# Mutating an antibody Fv against ribonuclease H

The target is ribonuclease H from Legionella pneumophila: MKVEIYTDGACKGNPGPGGWGVLLRYNGREKTLHGGEAQTTNNRMELMAAIKGLEALKRPCEVDLYTDSQYLQQGMKEWIKTWKRNGWRNSKKELVKNAELWKSLDNLASIHNIHWHWVKGHSGHLENDLVDALANLGIEELS

The starting Fv, numbered sequentially along each chain: VH: QVQLQESGPGLVKPSETLSLTCTVSGFSMSGANWHWVRQAPGKGLEWLGVIDSGGDTTYNTPFTSRLTISVDTSKNQFSLKLSSVTAADTAVYYCARLRAGFYDHWGQGTLVTVSS VL: EIVLTQSPDFQSVTPKEKVTITCRASQSINILLHWYQQKPDQSPKLLIKHARTLASGIPSRFSGSGSGTDFTLTINSLEAEDAATYYCQQNQDGVTTFGQGTKLEIK

The predicted pose of the binder on its target:
Amino acid sequence: MKVEIYTDGACKGNPGPGGWGVLLRYNGREKTLHGGEAQTTNNRMELMAAIKGLEALKRPCEVDLYTDSQYLQQGMKEWIKTWKRNGWRNSKKELVKNAELWKSLDNLASIHNIHWHWVKGHSGHLENDLVDALANLGIEELS
Amino acid sequence: QVQLQESGPGLVKPSETLSLTCTVSGFSMSGANWHWVRQAPGKGLEWLGVIDSGGDTTYNTPFTSRLTISVDTSKNQFSLKLSSVTAADTAVYYCARLRAGFYDHWGQGTLVTVSS
Amino acid sequence: EIVLTQSPDFQSVTPKEKVTITCRASQSINILLHWYQQKPDQSPKLLIKHARTLASGIPSRFSGSGSGTDFTLTINSLEAEDAATYYCQQNQDGVTTFGQGTKLEIK
Repeated sequence: MKVEIYTDGACKGNPGPGGWGVLLRYNGREKTLHGGEAQTTNNRMELMAAIKGLEALKRPCEVDLYTDSQYLQQGMKEWIKTWKRNGWRNSKKELVKNAELWKSLDNLASIHNIHWHWVKGHSGHLENDLVDALANLGIEELS
Repeated sequence: QVQLQESGPGLVKPSETLSLTCTVSGFSMSGANWHWVRQAPGKGLEWLGVIDSGGDTTYNTPFTSRLTISVDTSKNQFSLKLSSVTAADTAVYYCARLRAGFYDHWGQGTLVTVSS
Repeated sequence: EIVLTQSPDFQSVTPKEKVTITCRASQSINILLHWYQQKPDQSPKLLIKHARTLASGIPSRFSGSGSGTDFTLTINSLEAEDAATYYCQQNQDGVTTFGQGTKLEIK
């Protein structure tokens, strides 16, 4: 069962109002999700988009997940292995930023077979435009 | 690039079955939704239904008893059958691809006239 | 079923005027509203996607706005080639509906 997931996060300010957008596609059928958070960061919204997309799956899937987040890329490719061994702590022995979101994402990655697609910020023209617009809608709805 | 082309008879007798095929070129049919839309002369666009690449269909309610949409991914084609036609079914029939909520490609359309 | 209602049904306009066409959805569709232009004997052509985003190759005199239930297509300086019928469209829950269309004619 193969699903495509496109994600984007956005934030106005640092911290500030942020939003996230998701497009899921299976056999061409599409579903969208979006949301917002009044005080957040862009990196948190990028993680939230991936988590919300994966949480929408009702059973274990093979997933092609598309994101332009370098933060998500580095975490999933490199940092998460070390964090799992050391209890999710940085070199100062403090919990890493967004540790609870990273734990959720790690759990979802153990359920689903995720193929990460680390894309440049304008790749996937149609889908990327949509998830960007959805993330911004999430911000707009907070007012 | 993706191209869609409708083909089939342009004239159908009342009470018979209208049958059209859309041939898709330049792209695999997987990963998209495949739609039929029609337009009676001088009238607006009317959605008929959709099929996904797995064969699941959704039909516009007035057509559920008369409409069959099918797909053959090995031939890159999807088809429309509309049974028991009347003059009210005279229209230009379009096939179209939907992605990200909108139709990014349309066929050129084919006029089907229902007449004795 | 989500009904899309366009206004006006018809408008006769002078070149260089600003034209506004509205589309109202019977329930919220967020930003998932799209606009098409159709000229006689042609397939519909995408103008605006996701309420506000200009489609590739479309002149900047076209713009879209709105979210929720109320949407607007604007042509800021009408040109003779803009004589056409305009449709809004949505596909929430996999079911497509179109507005009834707005025909623009040039005086």

All structures and binding effects described here are computed predictions, not laboratory measurements.

## 1. Heavy D52M

Heavy Asp52, in CDR-H2, lies against target Asn27 and forms a salt bridge with target Arg29. The predicted verdict on D52M is improved binding, and this mutant becomes the parent.

Met52 rests on target Gly28 and Arg29. Heavy Ser53 gains a hydrogen bond to the Gly28 backbone, while heavy Asp56 and Gly101 lose their backbone hydrogen bonds. A better fit along this target turn may offset the lost salt bridge.

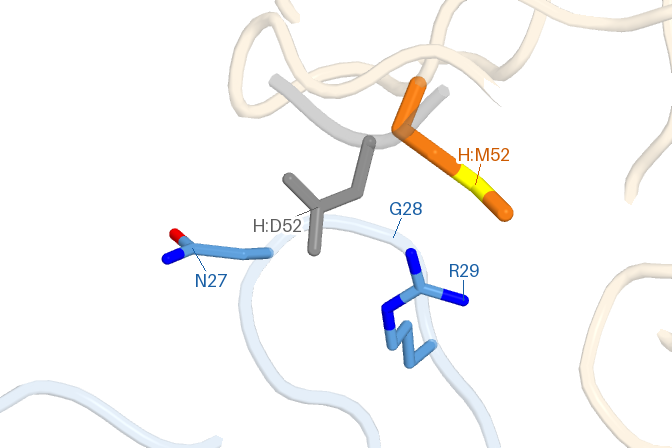
Heavy D52M beside target Asn27, Gly28 and Arg29, with the old side chain gray, the new one orange and target residues blue. Each close-up shows one of several predicted models, with close polar atoms joined by dashes; some don't hold up in repeat predictions, and the text doesn't count them.

## 2. Heavy G101M

Heavy Gly101, in CDR-H3, only grazes target Glu30. G101M is predicted to strengthen binding and is carried forward.

Met101 settles against Glu30 and forms a backbone hydrogen bond with it, although light Ile31 loses contact with target Ala133. The flexible side chain probably fills space that glycine leaves empty.

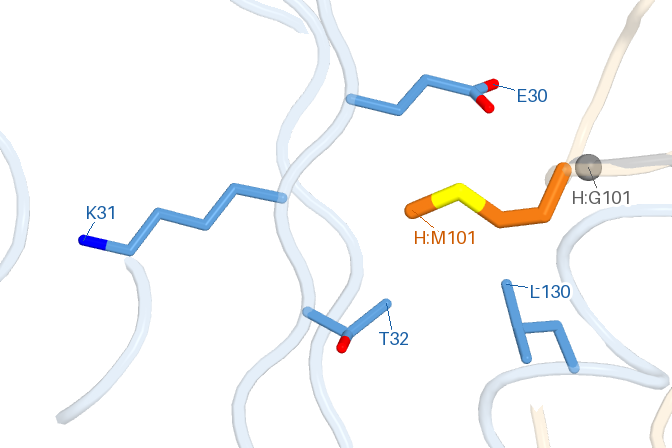
Heavy G101M with target Glu30, Lys31, Thr32 and Leu130.

## 3. Heavy T58L

Heavy Thr58, in CDR-H2, just reaches target Arg29. On a quick pass, T58L seems binding-neutral in the model, so the parent stays.

Leu58 makes equally little contact, suggesting a tolerant position at the rim.

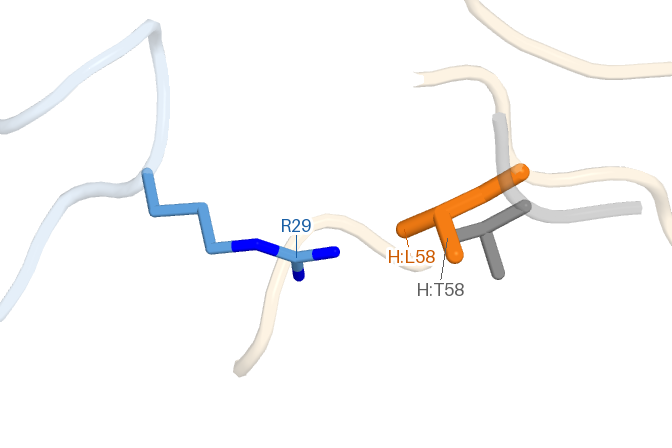
Heavy T58L near target Arg29.

## 4. Light R52F

Light Arg52, in CDR-L2, forms a salt bridge with target Glu140. The computed verdict on R52F is greatly reduced binding, and the mutation is dropped.

Phe52 and light Ile31 both pick up contact with target Ala133, but the salt bridge is gone. Nonpolar contact on this helix apparently cannot replace the charge pair.

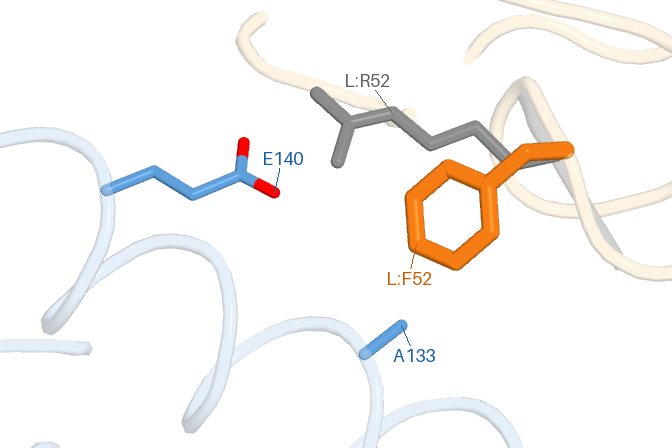
Light R52F with target Ala133 and Glu140.

## 5. Heavy R99E

Heavy Arg99, in CDR-H3, touches target Leu126 and pairs with Glu127, close to the target's positive Arg25. R99E sharply weakens predicted binding, so Arg99 stays.

Glu99 forms a salt bridge with Arg25 but puts a negative charge beside Glu127, and heavy Ala100 loses its backbone hydrogen bond to target Glu30. Of the two charged neighbors, Glu127 appears to be the more valuable partner.

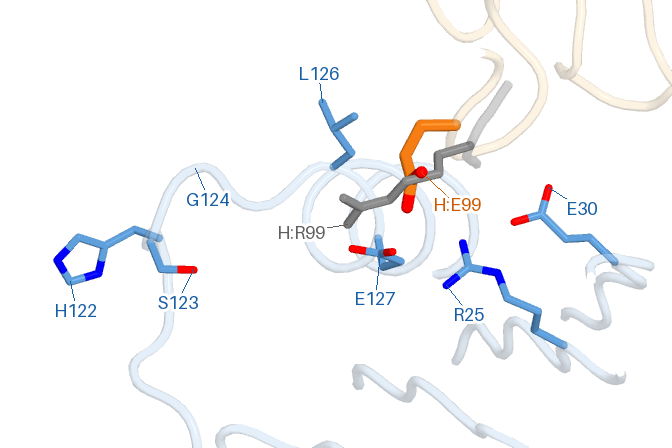
Heavy R99E among target Arg25, Glu30, Leu126 and Glu127.

## 6. Heavy A100R

Heavy Ala100, in CDR-H3, nestles against target Leu126 and Leu130 while its backbone bonds to Glu30. At a glance, A100R seems to hurt predicted binding and is set aside.

Arg100 gains a salt bridge with target Asp129 and a hydrogen bond to the Leu126 backbone, but leaves Leu130. Heavy Phe102 and Asp104 also lose contact with Leu126. The long side chain probably disrupts a close nonpolar fit.

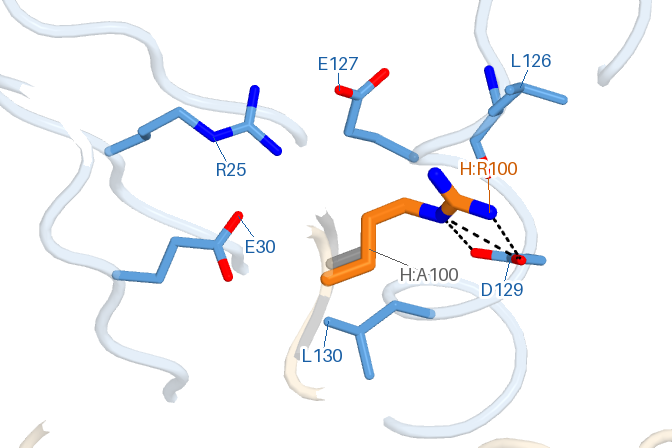
Heavy A100R with target Leu126, Glu127, Asp129 and Leu130.

## 7. Heavy A100E

The same alanine, on target Leu126 and Leu130, now becomes acidic. The modelled verdict on A100E is reduced binding, and the parent stands.

Glu100 keeps both leucine contacts and bonds to the backbone of target Glu127, but sits near that residue's like charge. Heavy Asp104 again leaves Leu126. With either charge disfavored, this site likely suits a small, nonpolar residue.

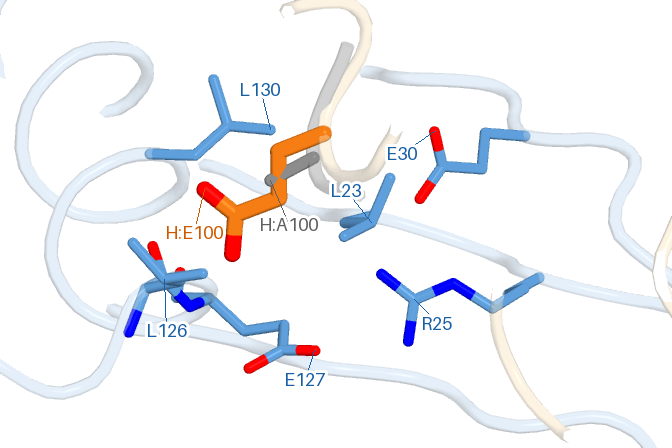
Heavy A100E with target Leu126, Glu127 and Leu130.

## 8. Heavy G31R

Heavy Gly31, in CDR-H1, brushes target Arg25. G31R leaves predicted binding essentially unchanged and is not kept.

Arg31 finds no lasting partner and probably faces solvent. Contacts gained elsewhere, including heavy Met101 on target Thr32, bring no evident benefit.

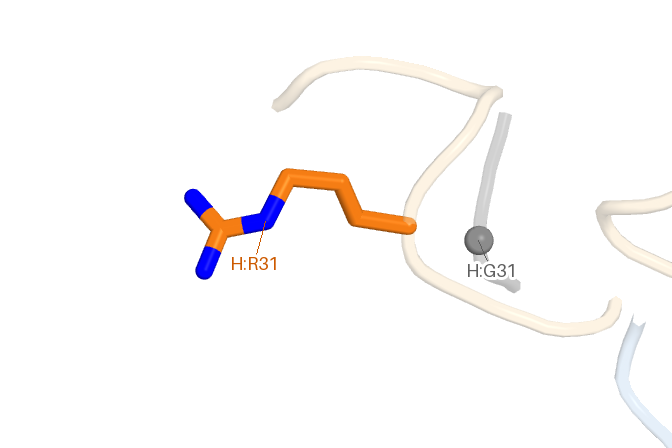
Heavy G31R, with no target residue near enough to draw.

## 9. Heavy N33I

Heavy Asn33, in CDR-H1, rests on target Gly28 and hydrogen-bonds to its backbone. A quick look at the prediction suggests that N33I hurts binding, so Asn33 remains.

Ile33 still touches Gly28, but its side chain cannot form hydrogen bonds. The backbone of this turn probably needs a polar partner here.

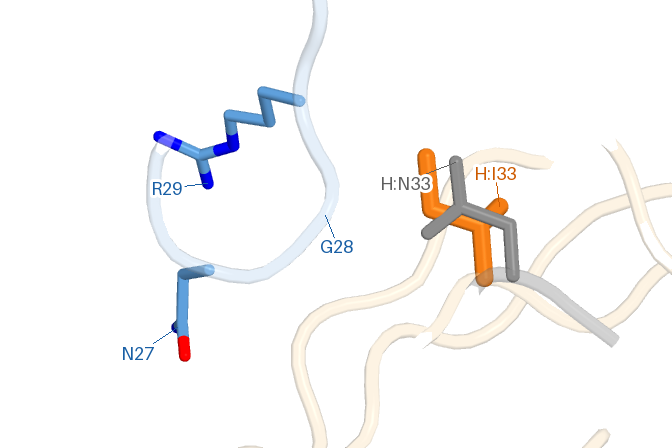
Heavy N33I beside target Asn27, Gly28 and Arg29.

## 10. Heavy R99H

Histidine replaces heavy Arg99, the salt-bridge partner of target Glu127. The predicted verdict on R99H is reduced binding, and the parent is retained.

His99 touches target Leu126 and Glu127 and hydrogen-bonds to the latter. A mostly neutral histidine seems only a partial substitute for the charge pair, consistent with a milder loss than glutamate causes.

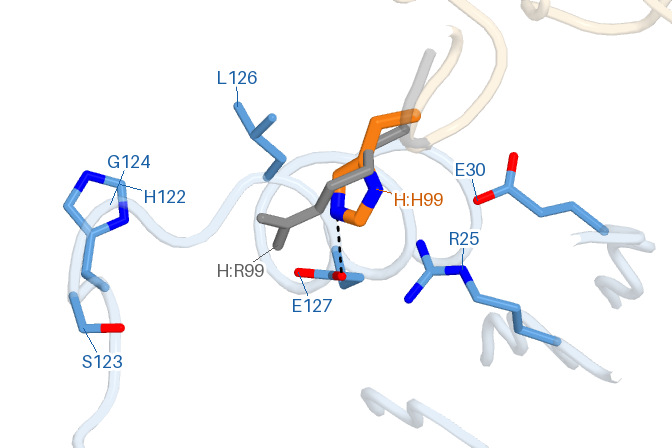
Heavy R99H among target Arg25, Leu126 and Glu127.

## 11. Heavy F102A

Heavy Phe102, in CDR-H3, leans on target Leu126. F102A leaves computed binding about the same and is not adopted.

Ala102 has no persistent target contact. The ring may be dispensable because heavy Arg99, Ala100 and Asp104 also cover Leu126.

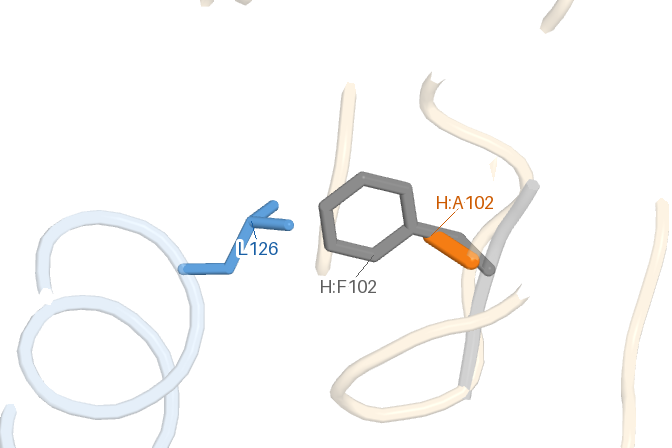
Heavy F102A near target Leu126.

## 12. Heavy N33Y/S53H/R99H

Heavy Asn33 and Ser53 hydrogen-bond to the backbone of target Gly28, while heavy Arg99 pairs with target Glu127. On a quick pass, N33Y/S53H/R99H seems to hurt predicted binding severely, and the mutant is discarded.

The model cannot place this Fv reliably, so its contacts cannot be interpreted. R99H is unfavorable alone, but the further loss cannot be assigned to any one mutation.

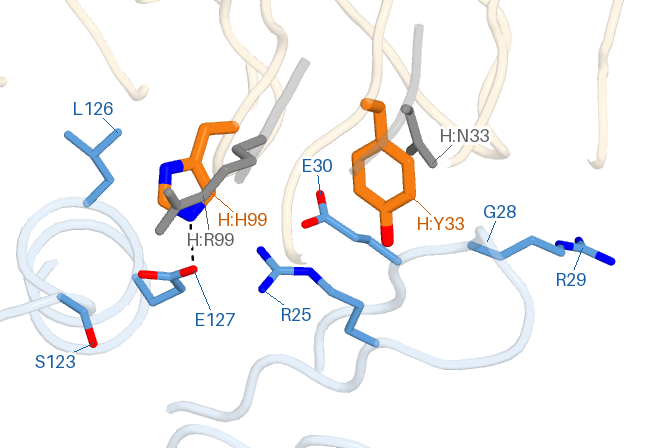
Heavy R99H and N33Y with target Arg25, Gly28, Leu126 and Glu127.

## 13. Heavy M101R

Heavy Met101 lies against target Glu30 and bonds to it through the backbone. The computed verdict on M101R is reduced binding, so Met101 stays.

Arg101 forms a salt bridge with Glu30 and a hydrogen bond to its backbone, but loses the packing. Close contact may be worth more here than a charge pair, whose partners must shed water to meet.

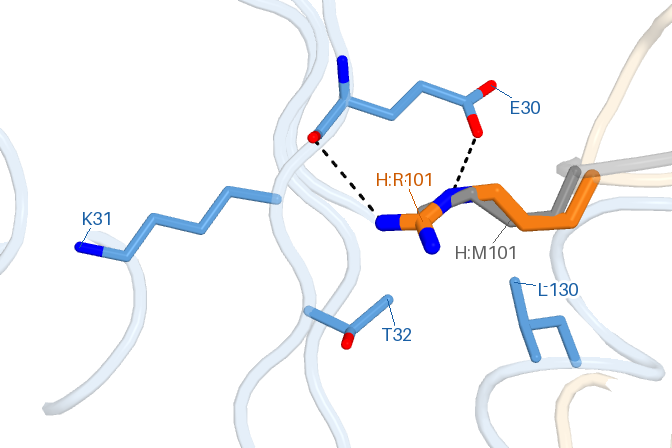
Heavy M101R with target Glu30, Lys31, Thr32 and Leu130.

## 14. Heavy M52D/M101G with light N30A

Heavy Met52 contacts target Gly28 and Arg29, heavy Met101 contacts target Glu30, and light Asn30, in CDR-L1, touches target Leu137. Restoring both starting heavy residues alongside light N30A leaves predicted binding roughly unchanged, and the parent stays.

Asp52 now bonds to the Gly28 backbone, Gly101 keeps the backbone bond to Glu30, and Ala30 scarcely reaches the target. Heavy Asp56 and Leu98 gain contacts with target Asn27 and Glu30, respectively. These may compensate for the missing methionines, though the individual effects cannot be separated.

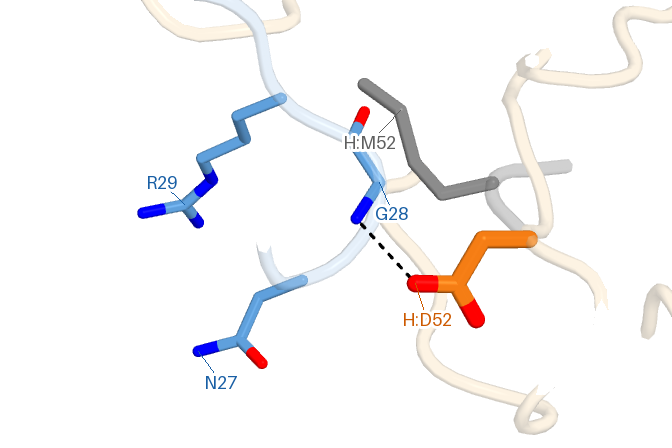
Heavy M52D beside target Asn27, Gly28 and Arg29.

## 15. Heavy M52D/S53Y/T58L

In CDR-H2, Met52 rests on target Gly28 and Arg29, Ser53 bonds to the Gly28 backbone, and Thr58 grazes Arg29. At first look, M52D/S53Y/T58L seems to help predicted binding, and the mutant becomes the parent.

Asp52 touches target Asn27 and Gly28 and bonds to the Gly28 backbone. Heavy Asp56 and Leu98 again gain contacts with target Asn27 and Glu30. Tyr53 has no stable target contact and Leu58 remains peripheral, so the contacts do not fully explain the gain, which belongs to the combination.

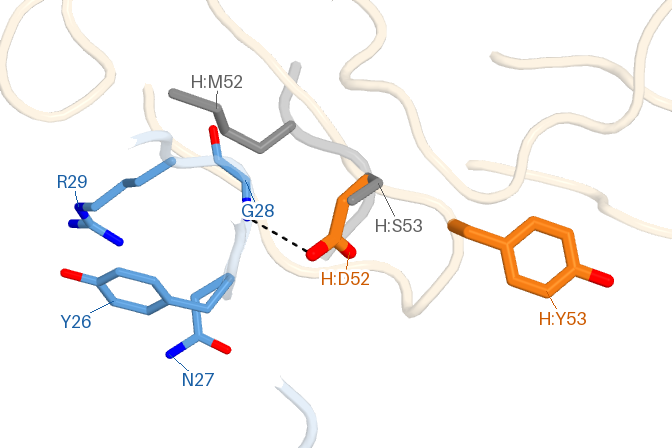
Heavy M52D and S53Y with target Tyr26, Asn27, Gly28 and Arg29.

## 16. Heavy G31Y/D52T/F102Y

In this parent, heavy Gly31 makes a backbone hydrogen bond to target Arg25, heavy Asp52 engages target Asn27 and Gly28, and heavy Phe102 touches target Leu126. The predicted verdict on G31Y/D52T/F102Y is greatly reduced binding, and the mutant is dropped.

Tyr31 trades the Arg25 bond for contact with target Glu4, Thr52 shifts its hydrogen bond to the Asn27 backbone, and Tyr102 stays on Leu126. Heavy Leu98 loses contact with target Glu30. An altered fit around the turn may be responsible, but no single mutation can be blamed.

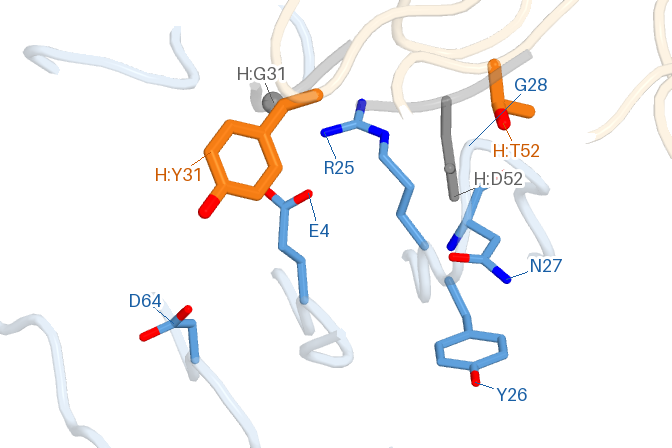
Heavy D52T and G31Y with target Glu4, Arg25, Asn27 and Gly28.

## The final design and what the predictions favor

The best design is mutant 15, which carries heavy S53Y/T58L/G101M relative to the start. It is predicted to bind far better than the starting Fv, with a confidently modelled interface.

Final sequence: VH: QVQLQESGPGLVKPSETLSLTCTVSGFSMSGANWHWVRQAPGKGLEWLGVIDYGGDTLYNTPFTSRLTISVDTSKNQFSLKLSSVTAADTAVYYCARLRAMFYDHWGQGTLVTVSS VL: EIVLTQSPDFQSVTPKEKVTITCRASQSINILLHWYQQKPDQSPKLLIKHARTLASGIPSRFSGSGSGTDFTLTINSLEAEDAATYYCQQNQDGVTTFGQGTKLEIK

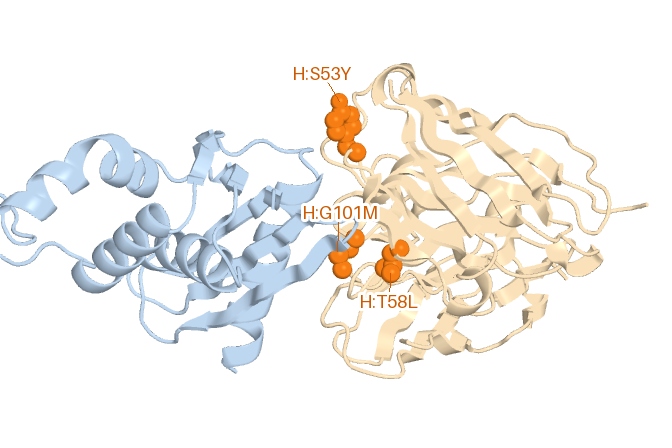
The final complex, with the target pale blue, the binder pale orange and the side chains of heavy S53Y/T58L/G101M as orange spheres.

On the target's helices, the predictions favor arginine at heavy 99 for Glu127 and at light 52 for Glu140, with a small, nonpolar residue at heavy 100 against Leu126 and Leu130. Light Ile31, Lys49 and His50 also contact this face, though no mutant tests them.

Along target Asn27 to Glu30, they favor a hydrogen-bonding side chain at heavy 33 and an uncharged, flexible one such as methionine at heavy 101. Heavy 52 accepts methionine or aspartate, with aspartate faring best alongside heavy Tyr53 and Leu58. Heavy 31, 58 and 102 tolerate the single mutations tried.

The predictions argue against removing either arginine salt bridge, placing long charged residues at heavy 100 or arginine at heavy 101, and giving up the hydrogen bond from heavy Asn33 to target Gly28.